Engineer: An arginine on a loop of the target, a tail fiber protein, lies between two helices of this 86-residue minibinder.

Target: MPTLIRKIYLDKNYLESKIEVFTAQKIFEDGETRYYLNPDLYLPGSNLNRDISQIDGTIIRWEIATQEDNCHNITL

Starting binder: MSRKELLKEAYELLIEINKTLDYIYQNGELPAYREIVRENDRILSDMLRRANRASDAELERMIVQARSMLATLQGVRAQVERERAQ

Modelled complex:
């Protein structure tokens, strides 16, 4: 089941500097939800919407676009 | 406060909430802790999703809410720490 996932880059002032969008396959396996970006790479689903990390002054957060139905009013 | 200052304050609080939830999730042994994490995960995720598009007034309200959340969750963390010390 395809799912859109946004990777959001924030600068040191928490302003959005870049957004990348991925199509992921949502799979439940080993007792947990996983979002495969490709066959060799997945994101763990348990805390993805609150996942936030910092690398070299760049802050990366993730969010799941939730709409497979007619909820087209969310910003992607 | 300027919008830049509001956004920084909000994110710093949200990041601390996130760290606190991670601690409770990883170290809490009771099912009640899982439920606390699930409930607050949803709230935190909504705040993170809205922060950069929120008005200044919305950020001010978010900061008040986040401070209350963090205080509550730090109490839960302290309970988990006490249980692990036994």
């Amino acid at each position: 089941m395809p799912t859109l996932i946004r990777k959001i880059y924030l600068d040191k002032n928490y302003l959005e500097s870049k957004i990348e969008v991925f199509t992921a396959q949502k799979i439940f396996e080993d007792g947990e939800t996983r979002y495969y970006l490709n066959p060799d790479l997945y994101l763990p689903g348990s805390n993805l919407n609150r996942d936030i990390s910092q690398i070299d002054g760049t802050i990366i957060r993730w969010e799941i676009a939730t709409q497979e139905d007619n909820c087209h009013n969310i910003t992607l | 406060m300027s919008r830049k200052e509001l956004l920084k304050e909000a994110y710093e609080l949200l990041i601390e909430i996130n760290k606190t939830l991670d601690y409770i999730y990883q170290n809490g042994e009771l099912p009640a802790y899982r439920e606390i994490v699930r409930e607050n995960d949803r709230i935190l995720s909504d705040m993170l999703r809205r922060a950069n598009r929120a008005s200044d007034a919305e950020l001010e309200r978010m900061i008040v809410q986040a401070r209350s959340m963090l205080a509550t969750l730090q109490g839960v963390r302290a309970q988990v720490e006490r249980e692990r010390a036994q």

Analyst: That is target R50, flanked by binder D22 and D41, which form salt bridges with it. Elsewhere, binder helix 1 lies against target Y14 and I52, while helix 2 reaches target N49, E16 and E63. Every structure and outcome here is a computed prediction, with no assay behind it.

Engineer: The first step is R53→M, on helix 2. How does it fare?

Analyst: It is predicted to be strongly deleterious. Binder R53 forms a salt bridge with target E16, and the variant has no reliable placement on the target. Methionine is long but uncharged, so the lost charge pairing is a likely cause.

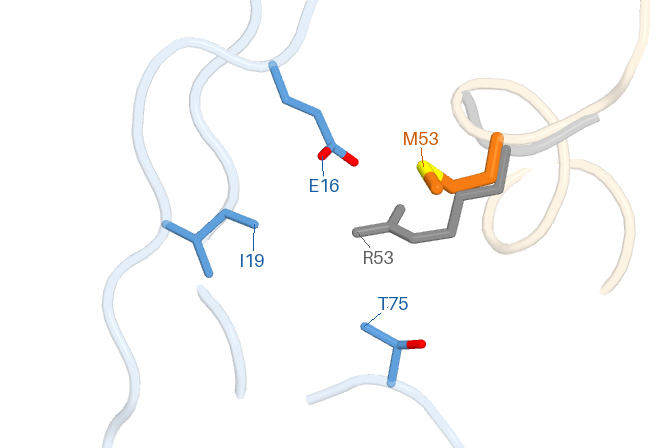
R53→M overlaid on the parent pose near E16, I19 and T75, with the old side chain gray, the new one orange and target residues blue. These views use one predicted model apiece and draw its polar contacts as dashes; a bond that most other predictions lack is treated as absent in the text.

Engineer: What about A10→L, on helix 1?

Analyst: That makes a far poorer predicted binder, with no dependable pose. Binder A10 has no consistent target contact, so the contacts don't explain it. A larger side chain might disturb the binder's own fold.

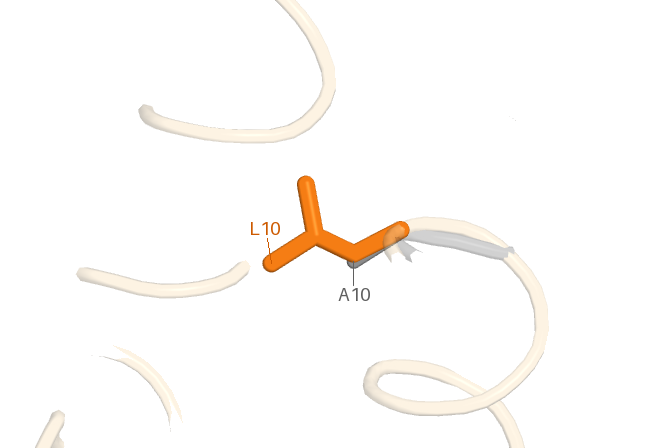
A10→L overlaid on the parent pose, with no target residue close enough to draw.

Engineer: And D41→A, on helix 2?

Analyst: Expect it to reduce affinity sharply. Binder D41 rests against target R50 and pairs with its charge. Alanine has neither the reach nor the carboxylate, and the docking becomes uncertain. Binder D22 apparently cannot compensate.

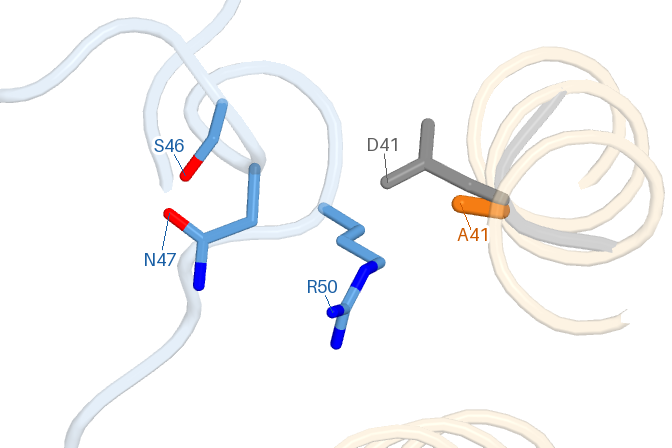
D41→A overlaid on the parent pose beside target S46, N47 and R50.

Engineer: What does R49→N do on the same helix?

Analyst: It too is predicted to be highly deleterious. Binder R49 forms a salt bridge with target E63 and hydrogen bonds to target N49 and the backbone of target I64. Short, neutral asparagine would ease the repulsion from nearby target R6, but probably cannot span those partners. No trustworthy pose emerges.

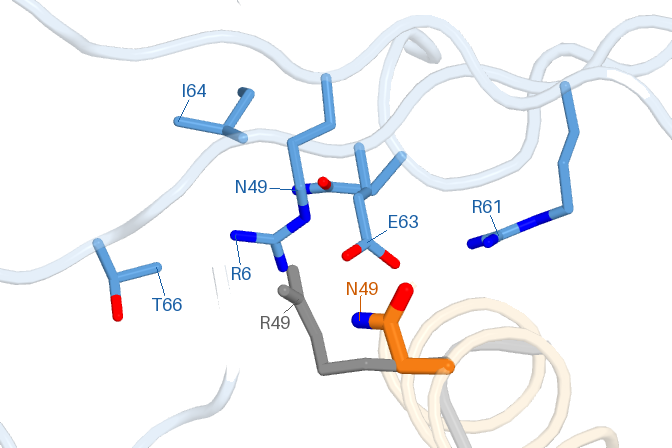
R49→N overlaid on the parent pose near target R6, N49, E63 and I64.

Engineer: How about S45→Q, one turn back?

Analyst: The variant is a much poorer predicted binder. Binder S45 sits against target N49, and with glutamine the complex is no longer placed with confidence. Both side chains are polar, which suggests a shortage of room.

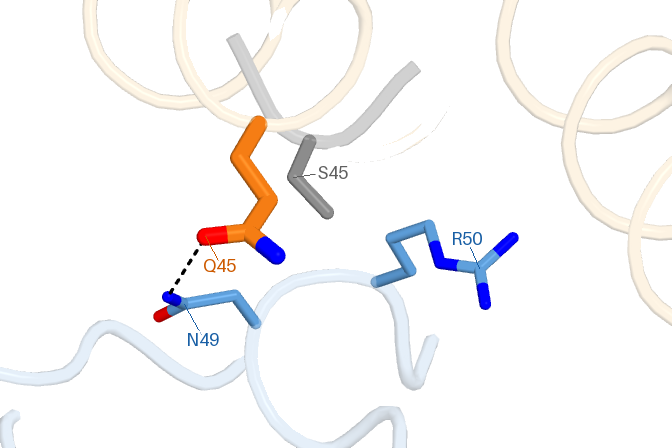
S45→Q beside target N49 and R50.

Engineer: On helix 1, what comes of Y11→F?

Analyst: It is expected to reduce affinity greatly. Binder Y11 nestles among target L10, Y14 and I52. Phenylalanine keeps the ring and drops only the hydroxyl, yet gives no reliable pose. Tyrosine shows no hydrogen bond to the target, so the contacts leave the hydroxyl's role unexplained.

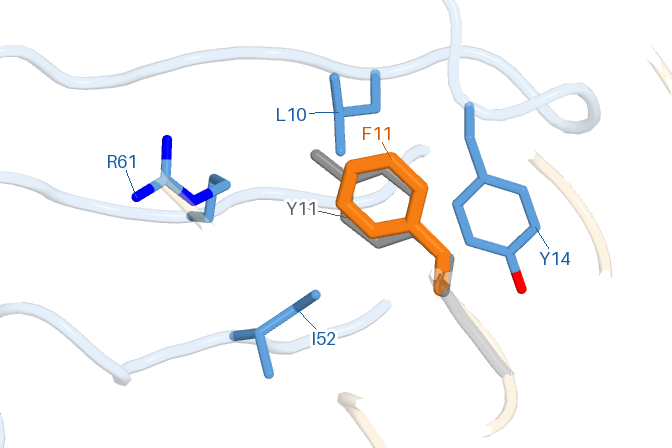
Y11→F overlaid on the parent pose among target L10, Y14, I52 and R61.

Engineer: And L44→V, on helix 2?

Analyst: This gives a better predicted binder. Binder L44 leans on target R50, whereas the shorter valine only grazes it, and binder L48 gains contact with target I52. Less bulk may let the helix settle against that hydrophobic strand residue. The parent sequence now carries V44.

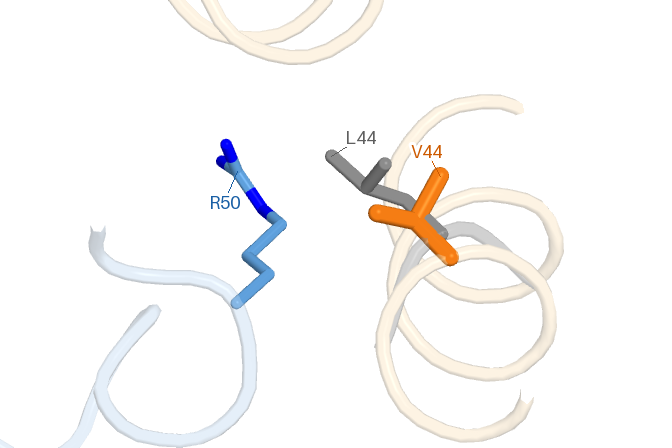
L44→V next to target R50.

Engineer: From that parent sequence, what does L7→F do?

Analyst: The replacement is predicted to be severely deleterious. Binder L7, on helix 1, lies against target Y14. Aromatic rings can pair well, but phenylalanine leaves the binding mode unresolved, perhaps because its rigid ring fits poorly in leucine's space.

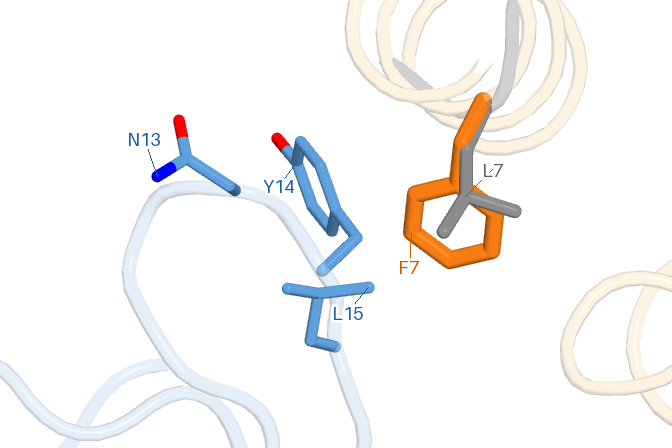
L7→F overlaid on the parent pose near target N13, Y14 and L15.

Engineer: What happens with N52→Y, on helix 2?

Analyst: A large reduction in affinity is expected. Binder N52 hydrogen bonds to the backbone of target Y14 and touches target E16. A compact amide suits exposed loop backbone, and tyrosine probably cannot put its polar group in the same spot. The variant finds no convincing pose.

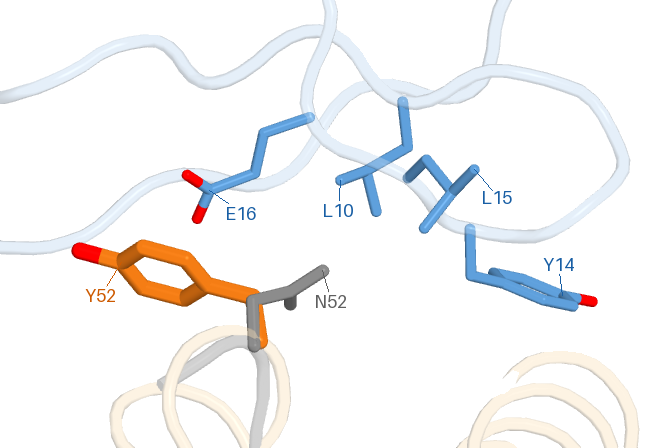
N52→Y overlaid on the parent pose near target L10, Y14, L15 and E16.

Engineer: How does N18→D compare, on helix 1?

Analyst: It is a poorer predicted binder. Binder N18 touches target R50 and hydrogen bonds to both its side chain and its backbone. Aspartate stays in contact, forms a salt bridge and bonds to R50 through its own main chain, but the bond to the target backbone is gone. Binder L7 gains contact with target L15, and binder R49 a hydrogen bond to target N49. Still, the amide's ability to donate a hydrogen bond seems worth more than extra charge.

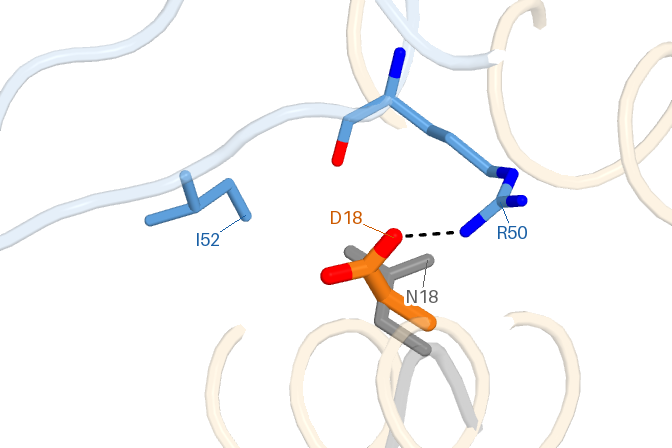
N18→D beside target R50 and I52.

Engineer: And K8→F, on the same helix?

Analyst: That is predicted to be very deleterious. Binder K8 lies along target Y14, while the phenylalanine variant cannot be placed reliably. Lysine's flexible chain may cover the ring while leaving its charge in water, which phenylalanine cannot imitate.

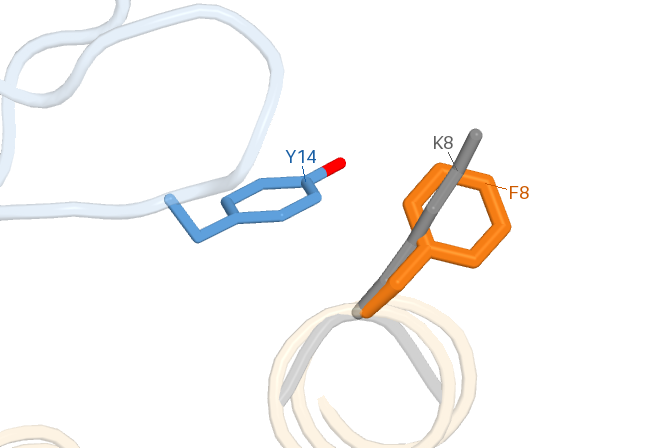
K8→F overlaid on the parent pose beside target Y14.

Engineer: What about Y11→R?

Analyst: It yields a far poorer predicted binder, without a dependable pose. Arginine would bring a charge where tyrosine meets target L10, Y14 and I52. Taken with the phenylalanine result, this suggests the position needs both the ring and its polar tip.

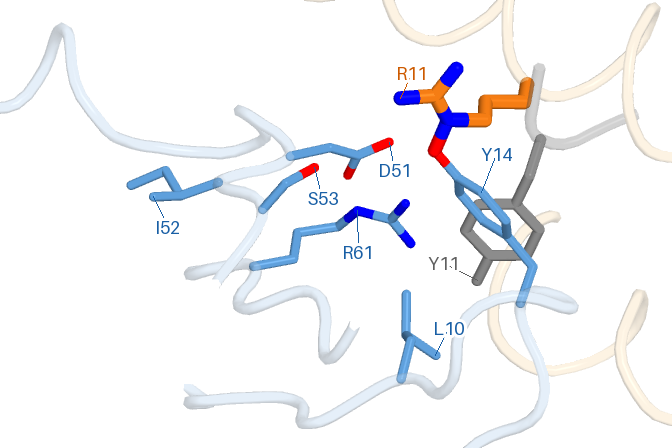
Y11→R near target L10, Y14, I52 and R61.

Engineer: Further along helix 1, how does L21→W do?

Analyst: It is expected to reduce affinity. Leucine and tryptophan both rest on target R50. Binder L7 gains contact with target L15, binder E12 with target Y14, and binder N52 a hydrogen bond to the backbone of target E16. Binder R49 also moves clear of target R6. These changes look favorable, so the contacts don't account for the decline.

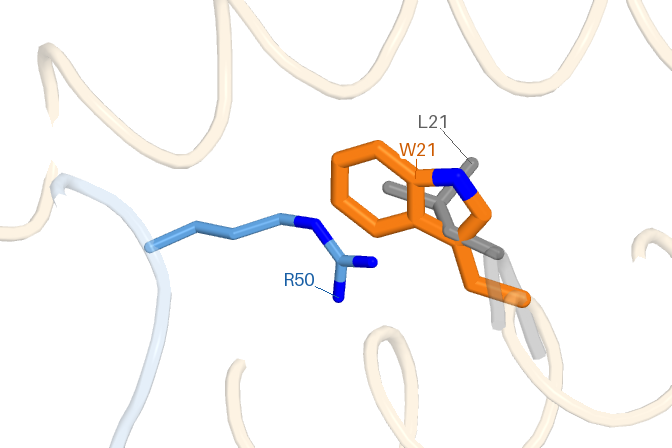
L21→W against target R50.

Engineer: And L48→Y, on helix 2?

Analyst: The prediction is strongly deleterious. In the parent sequence, binder L48 fits among target R50, I52 and R61. With tyrosine the docking is uncertain, plausibly because the ring overfills that space.

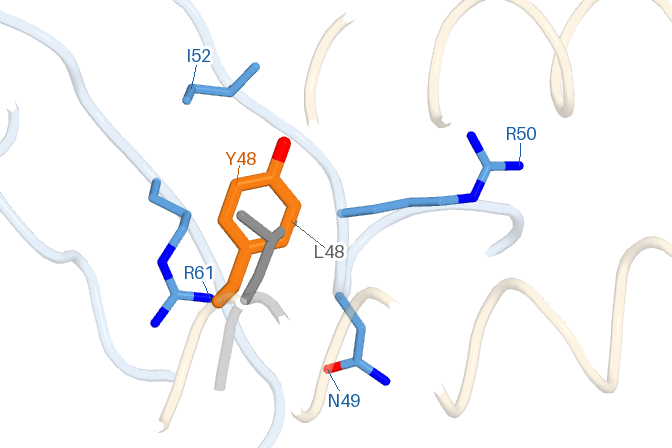
L48→Y among target N49, R50, I52 and R61.

Engineer: What does K4→S do, at the start of helix 1?

Analyst: It is predicted to be about neutral. Binder K4 touches target N13, and serine makes no lasting contact, so this peripheral interaction appears dispensable. The parent sequence keeps its lysine.

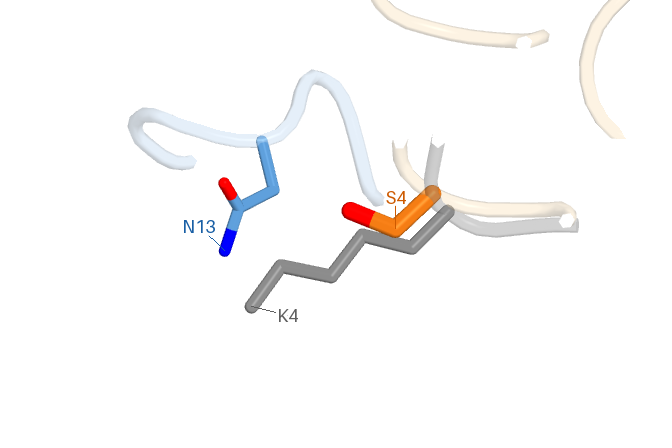
K4→S near target N13.

Engineer: How about L48→V?

Analyst: That is a much poorer predicted binder. Valine keeps leucine's contacts with target I52 and R61 but loses target R50, and relieving the repulsion between binder R49 and target R6 doesn't make up the difference. With tyrosine also disfavored, this space seems to need leucine's size and shape.

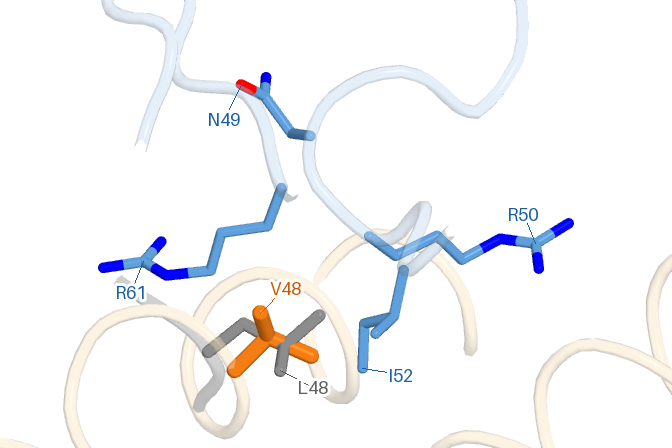
L48→V among target N49, R50, I52 and R61.

Engineer: What comes of E12→L, on helix 1?

Analyst: It is expected to enhance affinity. Binder E12 only brushes target Y14, and leucine has no consistent target contact, so the effect seems indirect. Binder K4 now reaches target Y14, and binder I15 trades that residue for target S53 and I59. Binder N18 loses its close fit against target R50 and its bond to that residue's backbone. The helix may be reseating toward the strands. L12 joins V44 in the parent sequence.

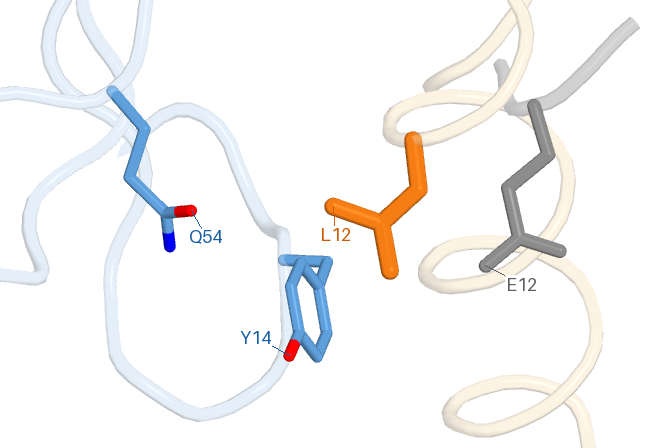
E12→L near target Y14 and Q54.

Engineer: And N18→H on that background?

Analyst: It is predicted to be markedly deleterious. Binder N18 now hydrogen bonds to target R50 through both side chain and main chain, touches target I52 and bonds to its backbone. Histidine gives no reliable pose. Like aspartate, it probably cannot reproduce the amide's arrangement of donor and acceptor.

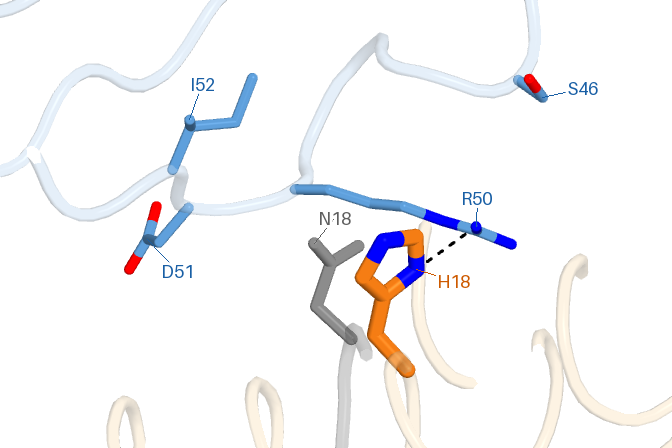
N18→H overlaid near target S46, R50, D51 and I52.

Engineer: Which design comes out best overall?

Analyst: The one with L44→V + E12→L. It is a far better predicted binder than the start, and its modelled interface is confident.

Final binder: MSRKELLKEAYLLLIEINKTLDYIYQNGELPAYREIVRENDRIVSDMLRRANRASDAELERMIVQARSMLATLQGVRAQVERERAQ

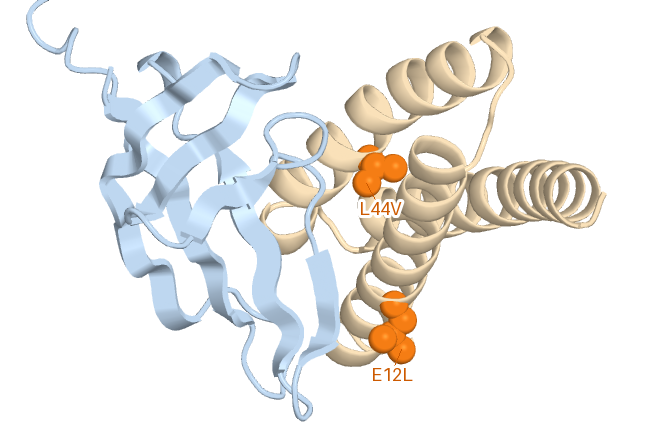
The final complex, with the target pale blue, the binder pale orange and the side chains changed by L44→V + E12→L as orange spheres.

Engineer: So what does this target want from a binder?

Analyst: The predictions favor surrounding target R50 with acidic D22 and D41 and aliphatic L21, V44 and L48 from the binder, though position 22 is never varied. Binder position 18 prefers asparagine, bonding to R50 and nearby backbone. Position 48 prefers leucine to either tyrosine or valine, while 44 does better with valine than leucine.

Around target L10, Y14 and I52, they favor tyrosine at binder position 11, flanked by L7, K8 and I15, the last also unvaried. Leucine at 12 seems to help indirectly, and position 4 tolerates serine. On binder helix 2, small S45 suits target N49, and the N52 amide suits the backbone of target Y14 and E16. Binder R49 and R53 are worth keeping on the evidence of the starting design, although neither shows a consistent contact in the final one.

The predictions disfavor removing the charge at binder position 41, adding one at 11 or 18, enlarging 10 or 45, and putting aromatic rings at 7, 8, 18, 21, 48 or 52.